Nanobody substitutions against a stress-response A/B barrel protein

Target, a stress-response A/B barrel domain-containing protein from Sordariomycetes (possibly one domain of it): MSSRLIHRVTMFKVQGADNQAQLLAAYDKLAKEQKRHGKPYIAYLCAGRSNREDPRNKGYTLVAHTKFRTMEDMRFYDNECEAHQELKALVKGLGVEAPLTVYFDGTPIVDLTHA

Starting nanobody: QVQLQESGGGLVQAGGSLRLSCAASERIENFYTMGWFRQGPGKEREFAAAIFRRLGITYYADSVKGRFTISRDNDKNTVYLQMNSLKPDDTAVYYCAANKKLYAFSSEFAPKIDYWGQGTQVTVSS

Structure prediction before any mutation:
């Protein structure tokens, strides 16, 4: 049975290269420590700095893209995942106000990364 | 009953260093967050430093960032505060704090500390 993933993109206005590096390091740790019922549950995680020269970035400096197999996993990410709660506390401590978060479900239309 | 016991306070000259310790009566992995607050003469108790258990992220008040380092030793059930480049304004009673619920350490959440130590005096002379 083919399943659709829930895509989630969170964008941050994190100022300063050192703060951005700290948040990226926190995402690396999140990837290693995220668990639900003792097992990794985030199907995909990628984080990176936005390109500063793109005039369309609207001040967003760092982006995280996650994918979840179910809405239940994404709700766990938001409400119960200890590693994610620590990352959110870091974000608040860096002075980043409400980040922009969107999510959608979808199937890759084109995926050449495994060719 | 959770008990937090601070040690390592004392008198030190400006520019000097001290290391504070906080020994917990249970495993420190049982706390989501451990940290340090301080209360200077005539001031309210204020946040200084924290460490989160899962990712080990550390967080500091602006007034101590770059000079203080929080760390932990799970085998000894102890959290440390290394204080370098001390200033007279760092004079305070330093309190160990711990939470069994995950809260961000910000001014909006500081009143929700679950457990406090009795405090240890740090005095920095000029």
């Amino acid at each position: 049975m083919s399943s659709r993933l829930i895509h989630r993109v969170t964008m941050f206005k994190v100022q300063g290269a050192d703060n951005q590096a700290q948040l990226l390091a926190a995402y690396d740790k999140l990837a290693k420590e995220q668990k639900r019922h003792g097992k990794p549950y985030i199907a995909y995680l990628c984080a990176g700095r936005s390109n500063r020269e793109d005039p369309r970035n609207k001040g967003y400096t760092l982006v995280a893209h996650t994918k979840f197999r179910t809405m239940e996993d994404m709700r766990f990410y938001d409400n119960e995942c200890e590693a994610h709660q620590e990352l959110k506390a870091l974000v608040k401590g860096l002075g980043v106000e409400a980040p922009l978060t969107v999510y959608f479900d979808g199937t890759p239309i084109v995926d050449l990364t495994h060719a | 009953q959770v008990q937090l016991q601070e040690s390592g306070g004392g008198l030190v000259q400006a520019g000097g260093s001290l290391r504070l310790s906080c020994a917990a009566s249970e495993r420190i992995e049982n706390f989501y967050t451990m940290g340090w607050f301080r209360q200077g003469p005539g001031k309210e108790r204020e946040f200084a430093a924290a460490i989160f258990r899962r990712l080990g992220i550390t967080y500091y008040a602006d007034s101590v960032k770059g000079r203080f380092t929080i760390s932990r030793d799970n085998d000894k059930n102890t959290v440390y505060l290394q204080m370098n480049s001390l200033k007279p304004d760092d004079t305070a009673v330093y309190y160990c704090a711990a939470n069994k619920k995950l809260y961000a350490f910000s001014s909006e959440f500081a009143p929700k500390i679950d457990y406090w130590g009795q405090g240890t005096q740090v005095t920095v002379s000029s």

The site was a helical surface spanning target residues N19 to E33 and E82 to L94, with acidic E33, E82 and E86 near nonpolar A26, L30, A83, A89 and L90. The nanobody approached it mainly through CDR2 (positions 52 to 59 here), including salt bridges from R53 and R54 to target E82. Numbering is sequential along each chain, with no antibody scheme applied. All structures and outcomes were computed, and none was confirmed by experiment.

Each mutant was made from the best design so far and compared with it. Substitutions always refer to the nanobody.

The first mutant was I57V+Y59F, in CDR2, where I57 had rested on target L90 and Y59 on target G93. It ranked lower. The model could not place it reliably, so it was unclear whether the shorter side chain or the missing hydroxyl mattered.

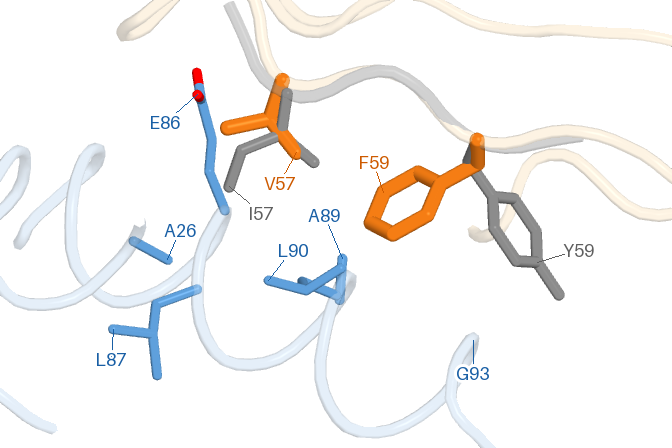
I57V and Y59F superimposed on the earlier pose near target A26, L90 and G93, with old side chains gray, new ones orange and target residues blue. Throughout, dashed lines are the polar contacts of just the one model drawn; the description keeps to bonds found in a majority of the models.

L102G+K112E changed CDR3, where L102 had touched target Q85 and E86 and K112 had made no stable contact. Predicted binding was reduced, and the pose was uncertain. Glycine may have loosened the loop, or the added negative charge may have suited the acidic site poorly.

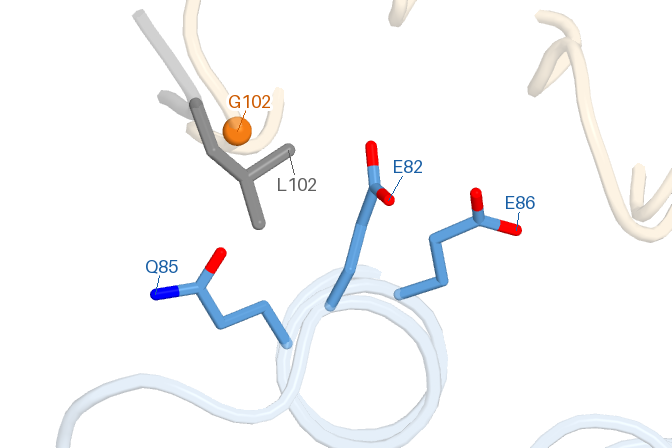
L102G beside target E82, Q85 and E86.

L102T put a small polar residue in place of the same leucine, next to target Q85 and E86. It ranked far higher and became the best design so far. T102 itself made no lasting contact, but nanobody T58 gained a backbone hydrogen bond to target Q22, K65 a hydrogen bond to target N19, and Y103 a contact with target E82. Nanobody Y32 lost its contact with target E82, and L55 its packing against target E86. Removing a greasy side chain from this polar patch probably let the nanobody settle differently.

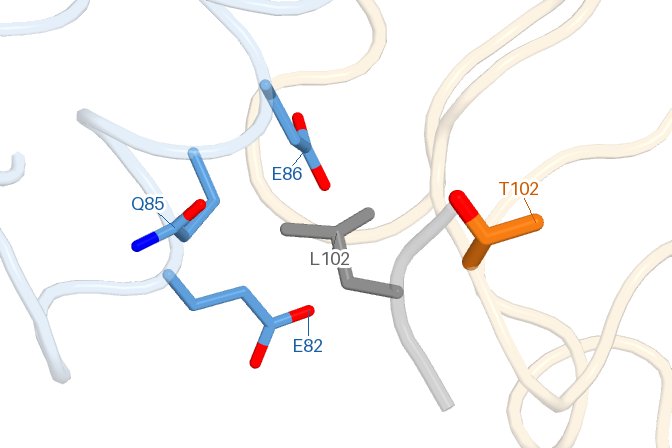
L102T beside target E82, Q85 and E86.

I57L altered the side chain lying against target A26 and L90. Predicted binding was essentially unchanged, and the substitution was not kept. Leucine held both contacts and also reached target E86, suggesting that this nonpolar patch accepted either shape.

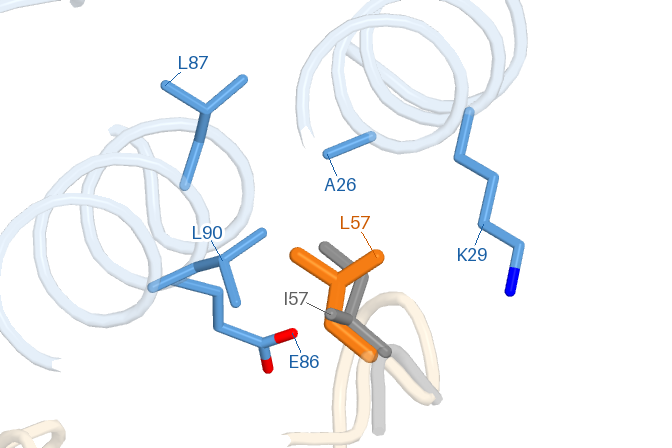
I57L near target A26, E86 and L90.

F52Y+R54K came next. F52 had covered target E86, A89 and L90, while R54 now had a salt bridge and a hydrogen bond to target E33, alongside contacts with E82, A83 and E86. The mutant came out far behind in the prediction, with no dependable pose. Both substitutions were conservative, but a hydroxyl may have fitted badly at 52, or lysine may have failed to reproduce arginine's bonds.

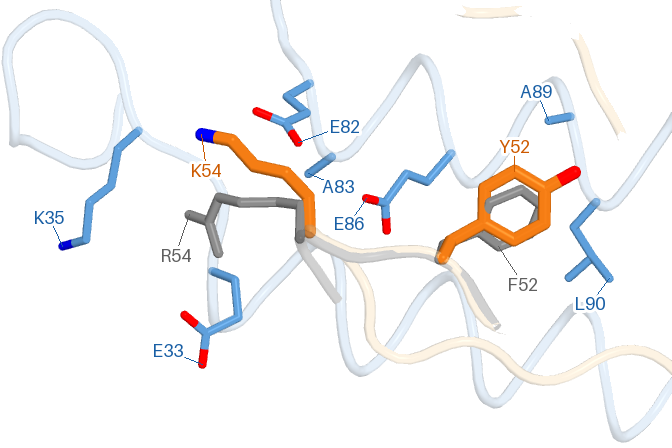
F52Y and R54K superimposed on the earlier pose near target E33, E82, E86, A89 and L90.

R54F+Y103Q replaced that same arginine and a CDR3 tyrosine that had touched target E82, Q85 and E86. The pair was predicted to improve binding and was carried forward. F54 gave up the bonds to target E33 but lay against E82 and A83 and kept the backbone hydrogen bond to E86. Q103 only grazed target A89, while nanobody L55 and T102 gained contact with target E86, and A104 with target A89. Closer packing may have outweighed the lost salt bridge, although neither substitution was tested alone.

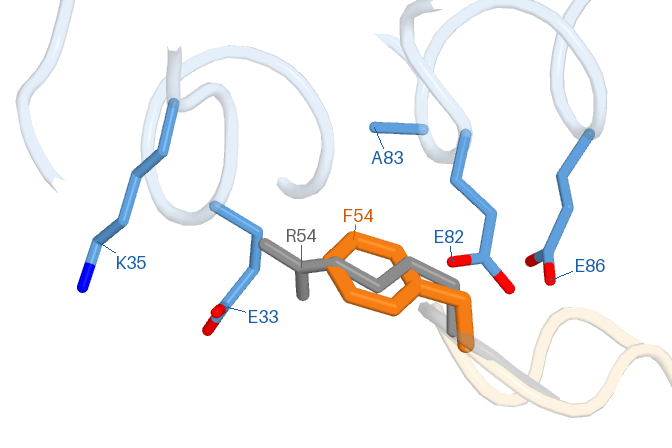
R54F near target E33, E82, A83 and E86.

In Y59L+T102M, the tyrosine had spanned target L90 and G93 and the threonine had touched target E86. This mutant ranked far lower. L59 reached only L90, and M102 lay against target E82 and Q85. Nanobody I57 picked up target E86, but F52 lost target L90, A104 lost target A89, and the bond from T58 to target Q22 disappeared. Losing the flat ring or adding bulk at 102 could have shifted the interface.

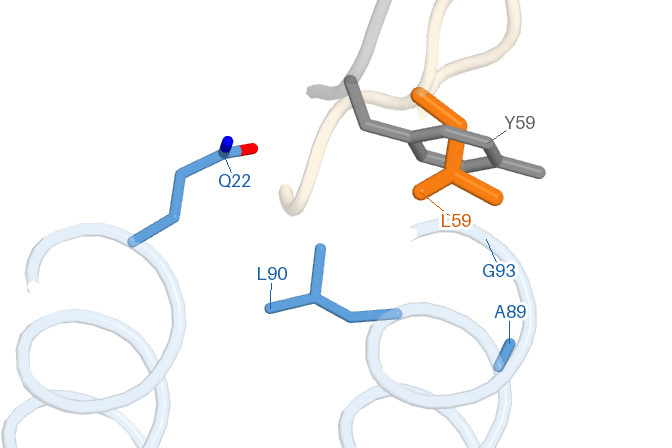
Y59L near target Q22, L90 and G93.

T102I alone changed the threonine beside target E86. It was predicted to impair binding greatly, even though I102 touched both target Q85 and E86. Isoleucine branches like threonine but is larger and lacks the hydroxyl, so this spot appeared to prefer a small polar residue to additional nonpolar contact.

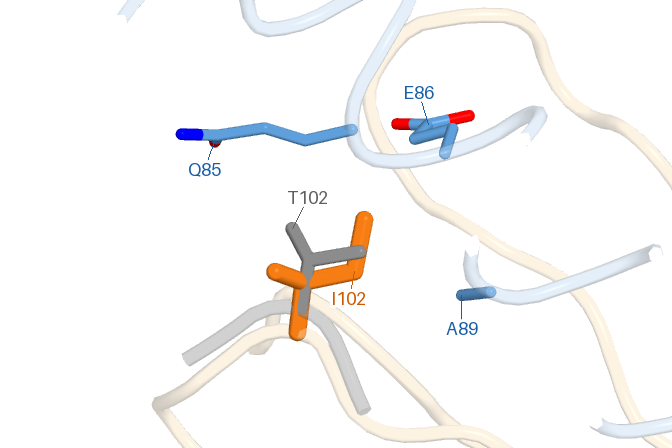
T102I beside target Q85, E86 and A89.

I57L+K100R combined the leucine substitution over target A26 and L90 with a change at a CDR3 lysine that had no stable target contact. It came out ahead in the prediction and became the best design so far. L57 again added target E86, while R100 formed no lasting contact. Since I57L had been neutral in an earlier background, the gain could have come from R100 indirectly or from the leucine in its new setting; the contacts did not settle it.

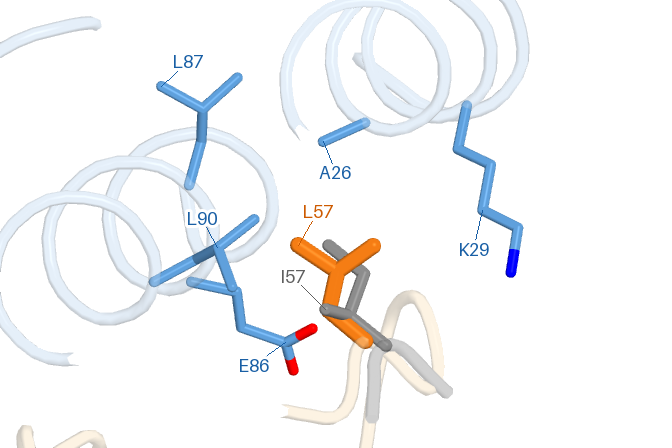
I57L near target A26, E86 and L90.

F54R+T102G changed a ring that now touched target E33, E82 and A83 and a threonine that now touched target Q85 and E86. Predicted binding was sharply reduced. R54 hydrogen-bonded to the backbone of target E33 without a salt bridge, G102 made no stable contact, and nanobody Y32 gained contact with target E86, including a hydrogen bond to its backbone. Small size alone may not have been enough at 102, though the arginine could also have contributed.

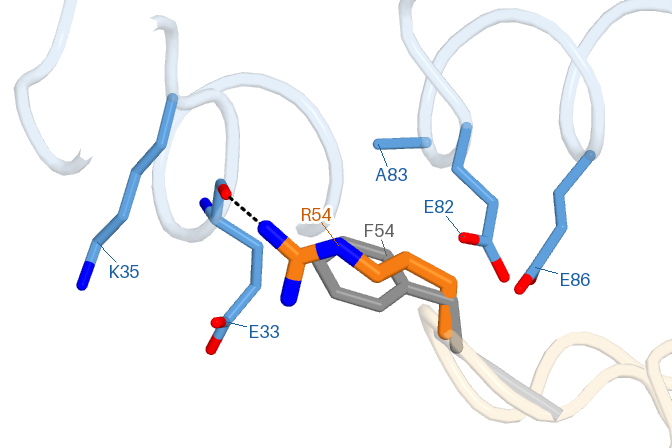
F54R near target E33, E82, A83 and E86.

F54R+Q103Y restored two starting residues, replacing the ring against target E33, E82 and A83 and the glutamine at the edge of target A89. It ranked lower. R54 recovered its salt bridge to E33, while Y103 only brushed A89. This agreed with the earlier forward change and suggested that the salt bridge, probably exposed to water, was worth little.

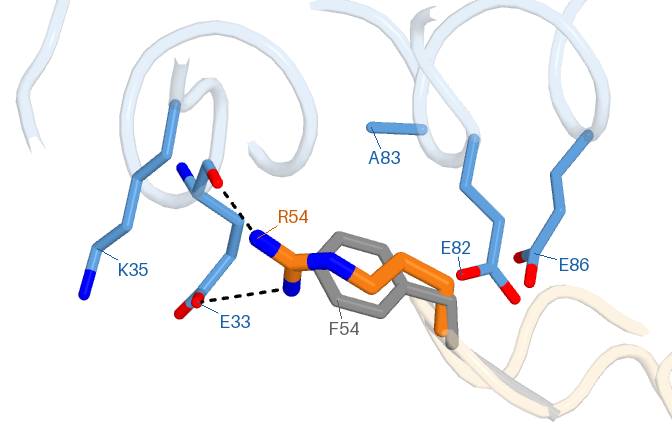
F54R with target E33, E82, A83 and E86 around it.

Y32F+F52R changed a CDR1 tyrosine touching target E82 and the ring over target E86, A89 and L90. The pair was predicted to be very harmful, and no reliable pose emerged. Arginine plausibly suited the nonpolar A89 and L90 poorly despite the nearby acid, but the lost hydroxyl at 32 could not be ruled out.

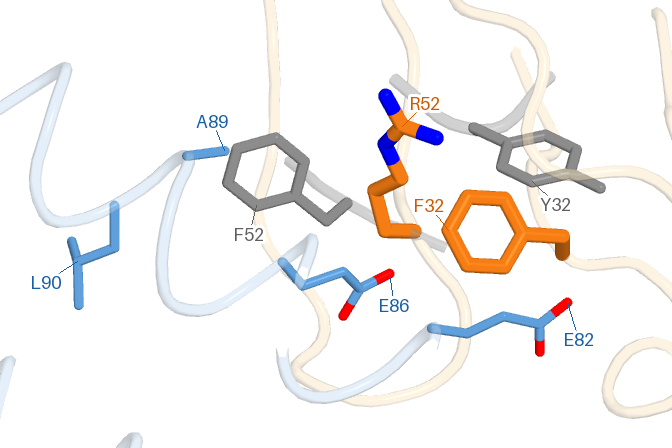
Y32F and F52R near target E82, E86, A89 and L90.

F54K+T102H replaced the ring beside target E33, E82 and A83 and the threonine beside target Q85 and E86. It fell far behind in the prediction. K54 touched target E82, A83 and E86 and kept the backbone bond, but formed no salt bridge. H102 lay against target E82 and Q85. The lysine may have found no good partner for its charge, and histidine, although polar, may have been too bulky.

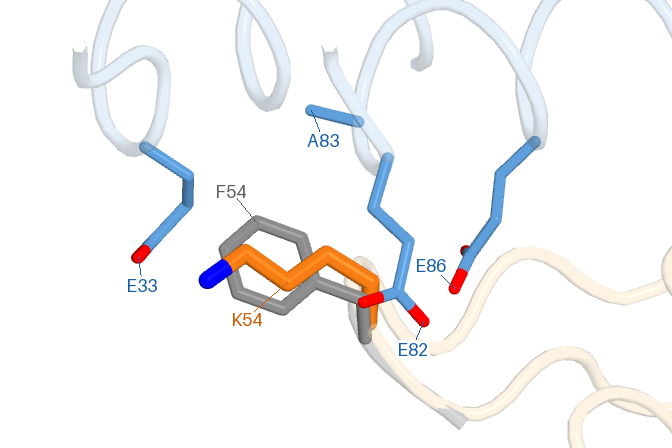
F54K near target E33, E82, A83 and E86.

F54R+T102L returned those same positions, facing target A83 and Q85 respectively, to their starting residues. It ranked much lower. R54 formed the salt bridge to target E33 but lost A83. L102 touched target Q85, E86 and A89, while nanobody A104 lost A89. The drop exceeded that of F54R+Q103Y, consistent with leucine being a poor fit at 102.

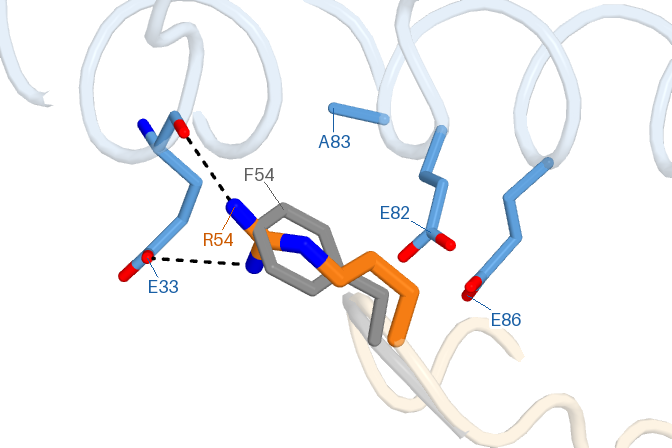
F54R beside target E33, E82, A83 and E86.

F54G+T58N removed the ring against target E33, E82 and A83 and changed the residue with a backbone hydrogen bond to target Q22. Predicted binding was greatly reduced, and the model could not settle on a pose. Backbone bonds can survive a substitution, but lost packing and extra flexibility may have unsettled CDR2.

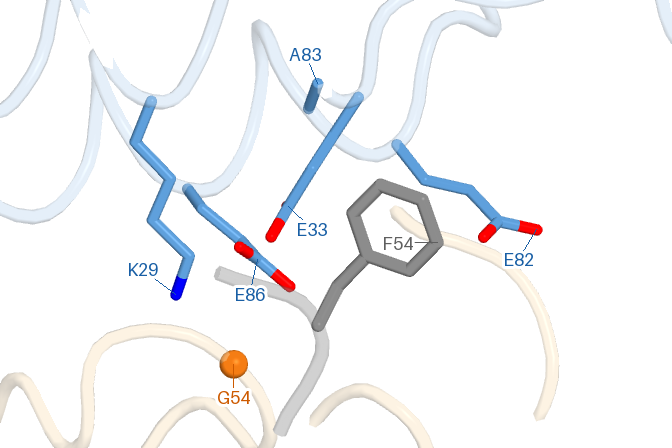
F54G near target K29, E33, E82, A83 and E86.

F54E+L55F changed that ring and the neighboring leucine, which had nestled among target K29, L30, E33 and A83, with backbone hydrogen bonds to K29 and E86. The mutant ranked far lower and had no trustworthy pose. E54 was probably repelled by the surrounding glutamates, and F55 may have been too large for the space between the helices.

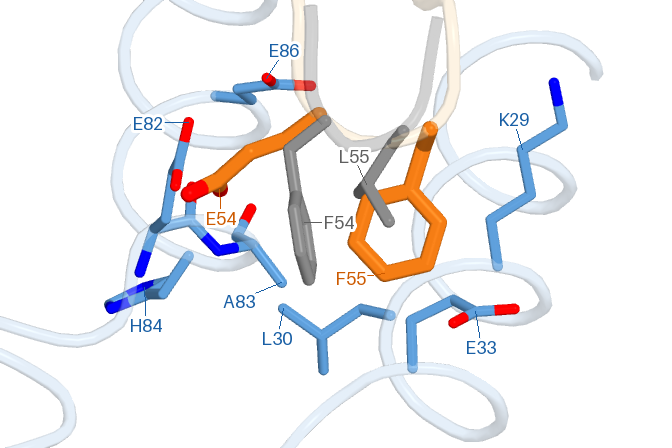
F54E and L55F superimposed on the earlier pose near target K29, L30, E33, E82 and E86.

F52D+Y59A replaced the rings covering target E86, A89 and L90 and target L90 and G93, respectively. It was predicted to impair binding severely, and its placement was uncertain. The likely costs were the loss of cover for L90 and a negative charge next to E86.

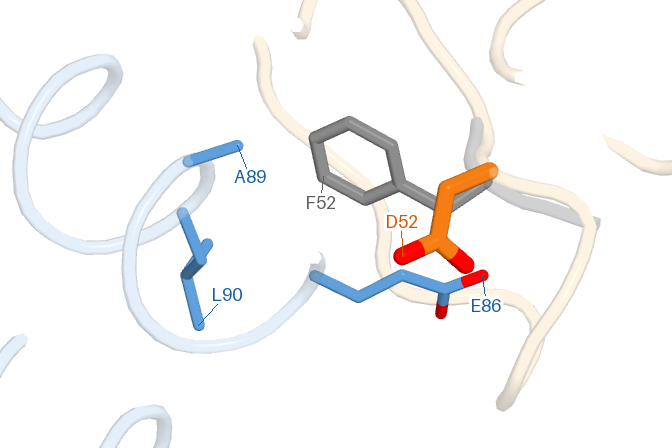
F52D superimposed on the earlier pose near target E86, A89 and L90.

The best design overall carried R54F+I57L+K100R+L102T+Y103Q. It ranked far higher than the start, and its interface was predicted with confidence.

Final nanobody: QVQLQESGGGLVQAGGSLRLSCAASERIENFYTMGWFRQGPGKEREFAAAIFRFLGLTYYADSVKGRFTISRDNDKNTVYLQMNSLKPDDTAVYYCAANRKTQAFSSEFAPKIDYWGQGTQVTVSS

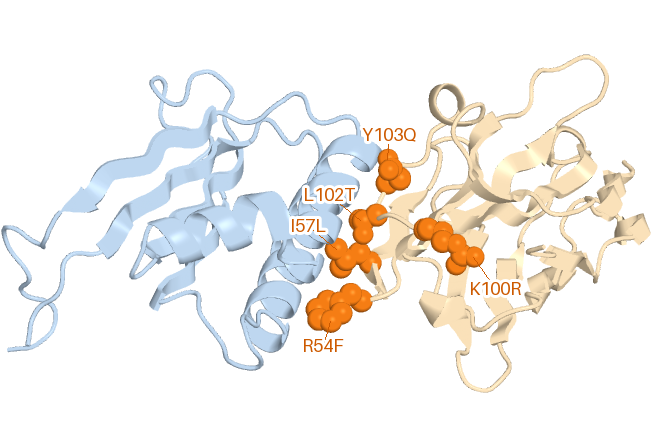
The final complex, with the target pale blue, the nanobody pale orange and side chains that differ from the start as orange spheres.

The predictions favored a largely nonpolar CDR2 on this partly acidic site: F52 over target A89 and L90, F54 against target E82 and A83, L55 between the helices, leucine or isoleucine at 57 over target A26 and L90, and Y59 across target L90 and G93. Polar anchoring came from the R53 salt bridge to target E82 and from backbone hydrogen bonds joining nanobody 53 to 55 with target E86, L55 with target K29, and T58 with target Q22. At the edges, nanobody Y32 met target E82, and A104 met target A89 and K92.

The clearest predicted preference was for small, polar threonine at 102, beside target Q85 and E86, where leucine and isoleucine each did far worse in single-substitution comparisons. The predictions also argued against glycine or other bulky residues at 102, replacing the rings at 52 and 59, putting acids near the target's glutamates, and trading F54 for a positive charge, although that evidence came from paired substitutions.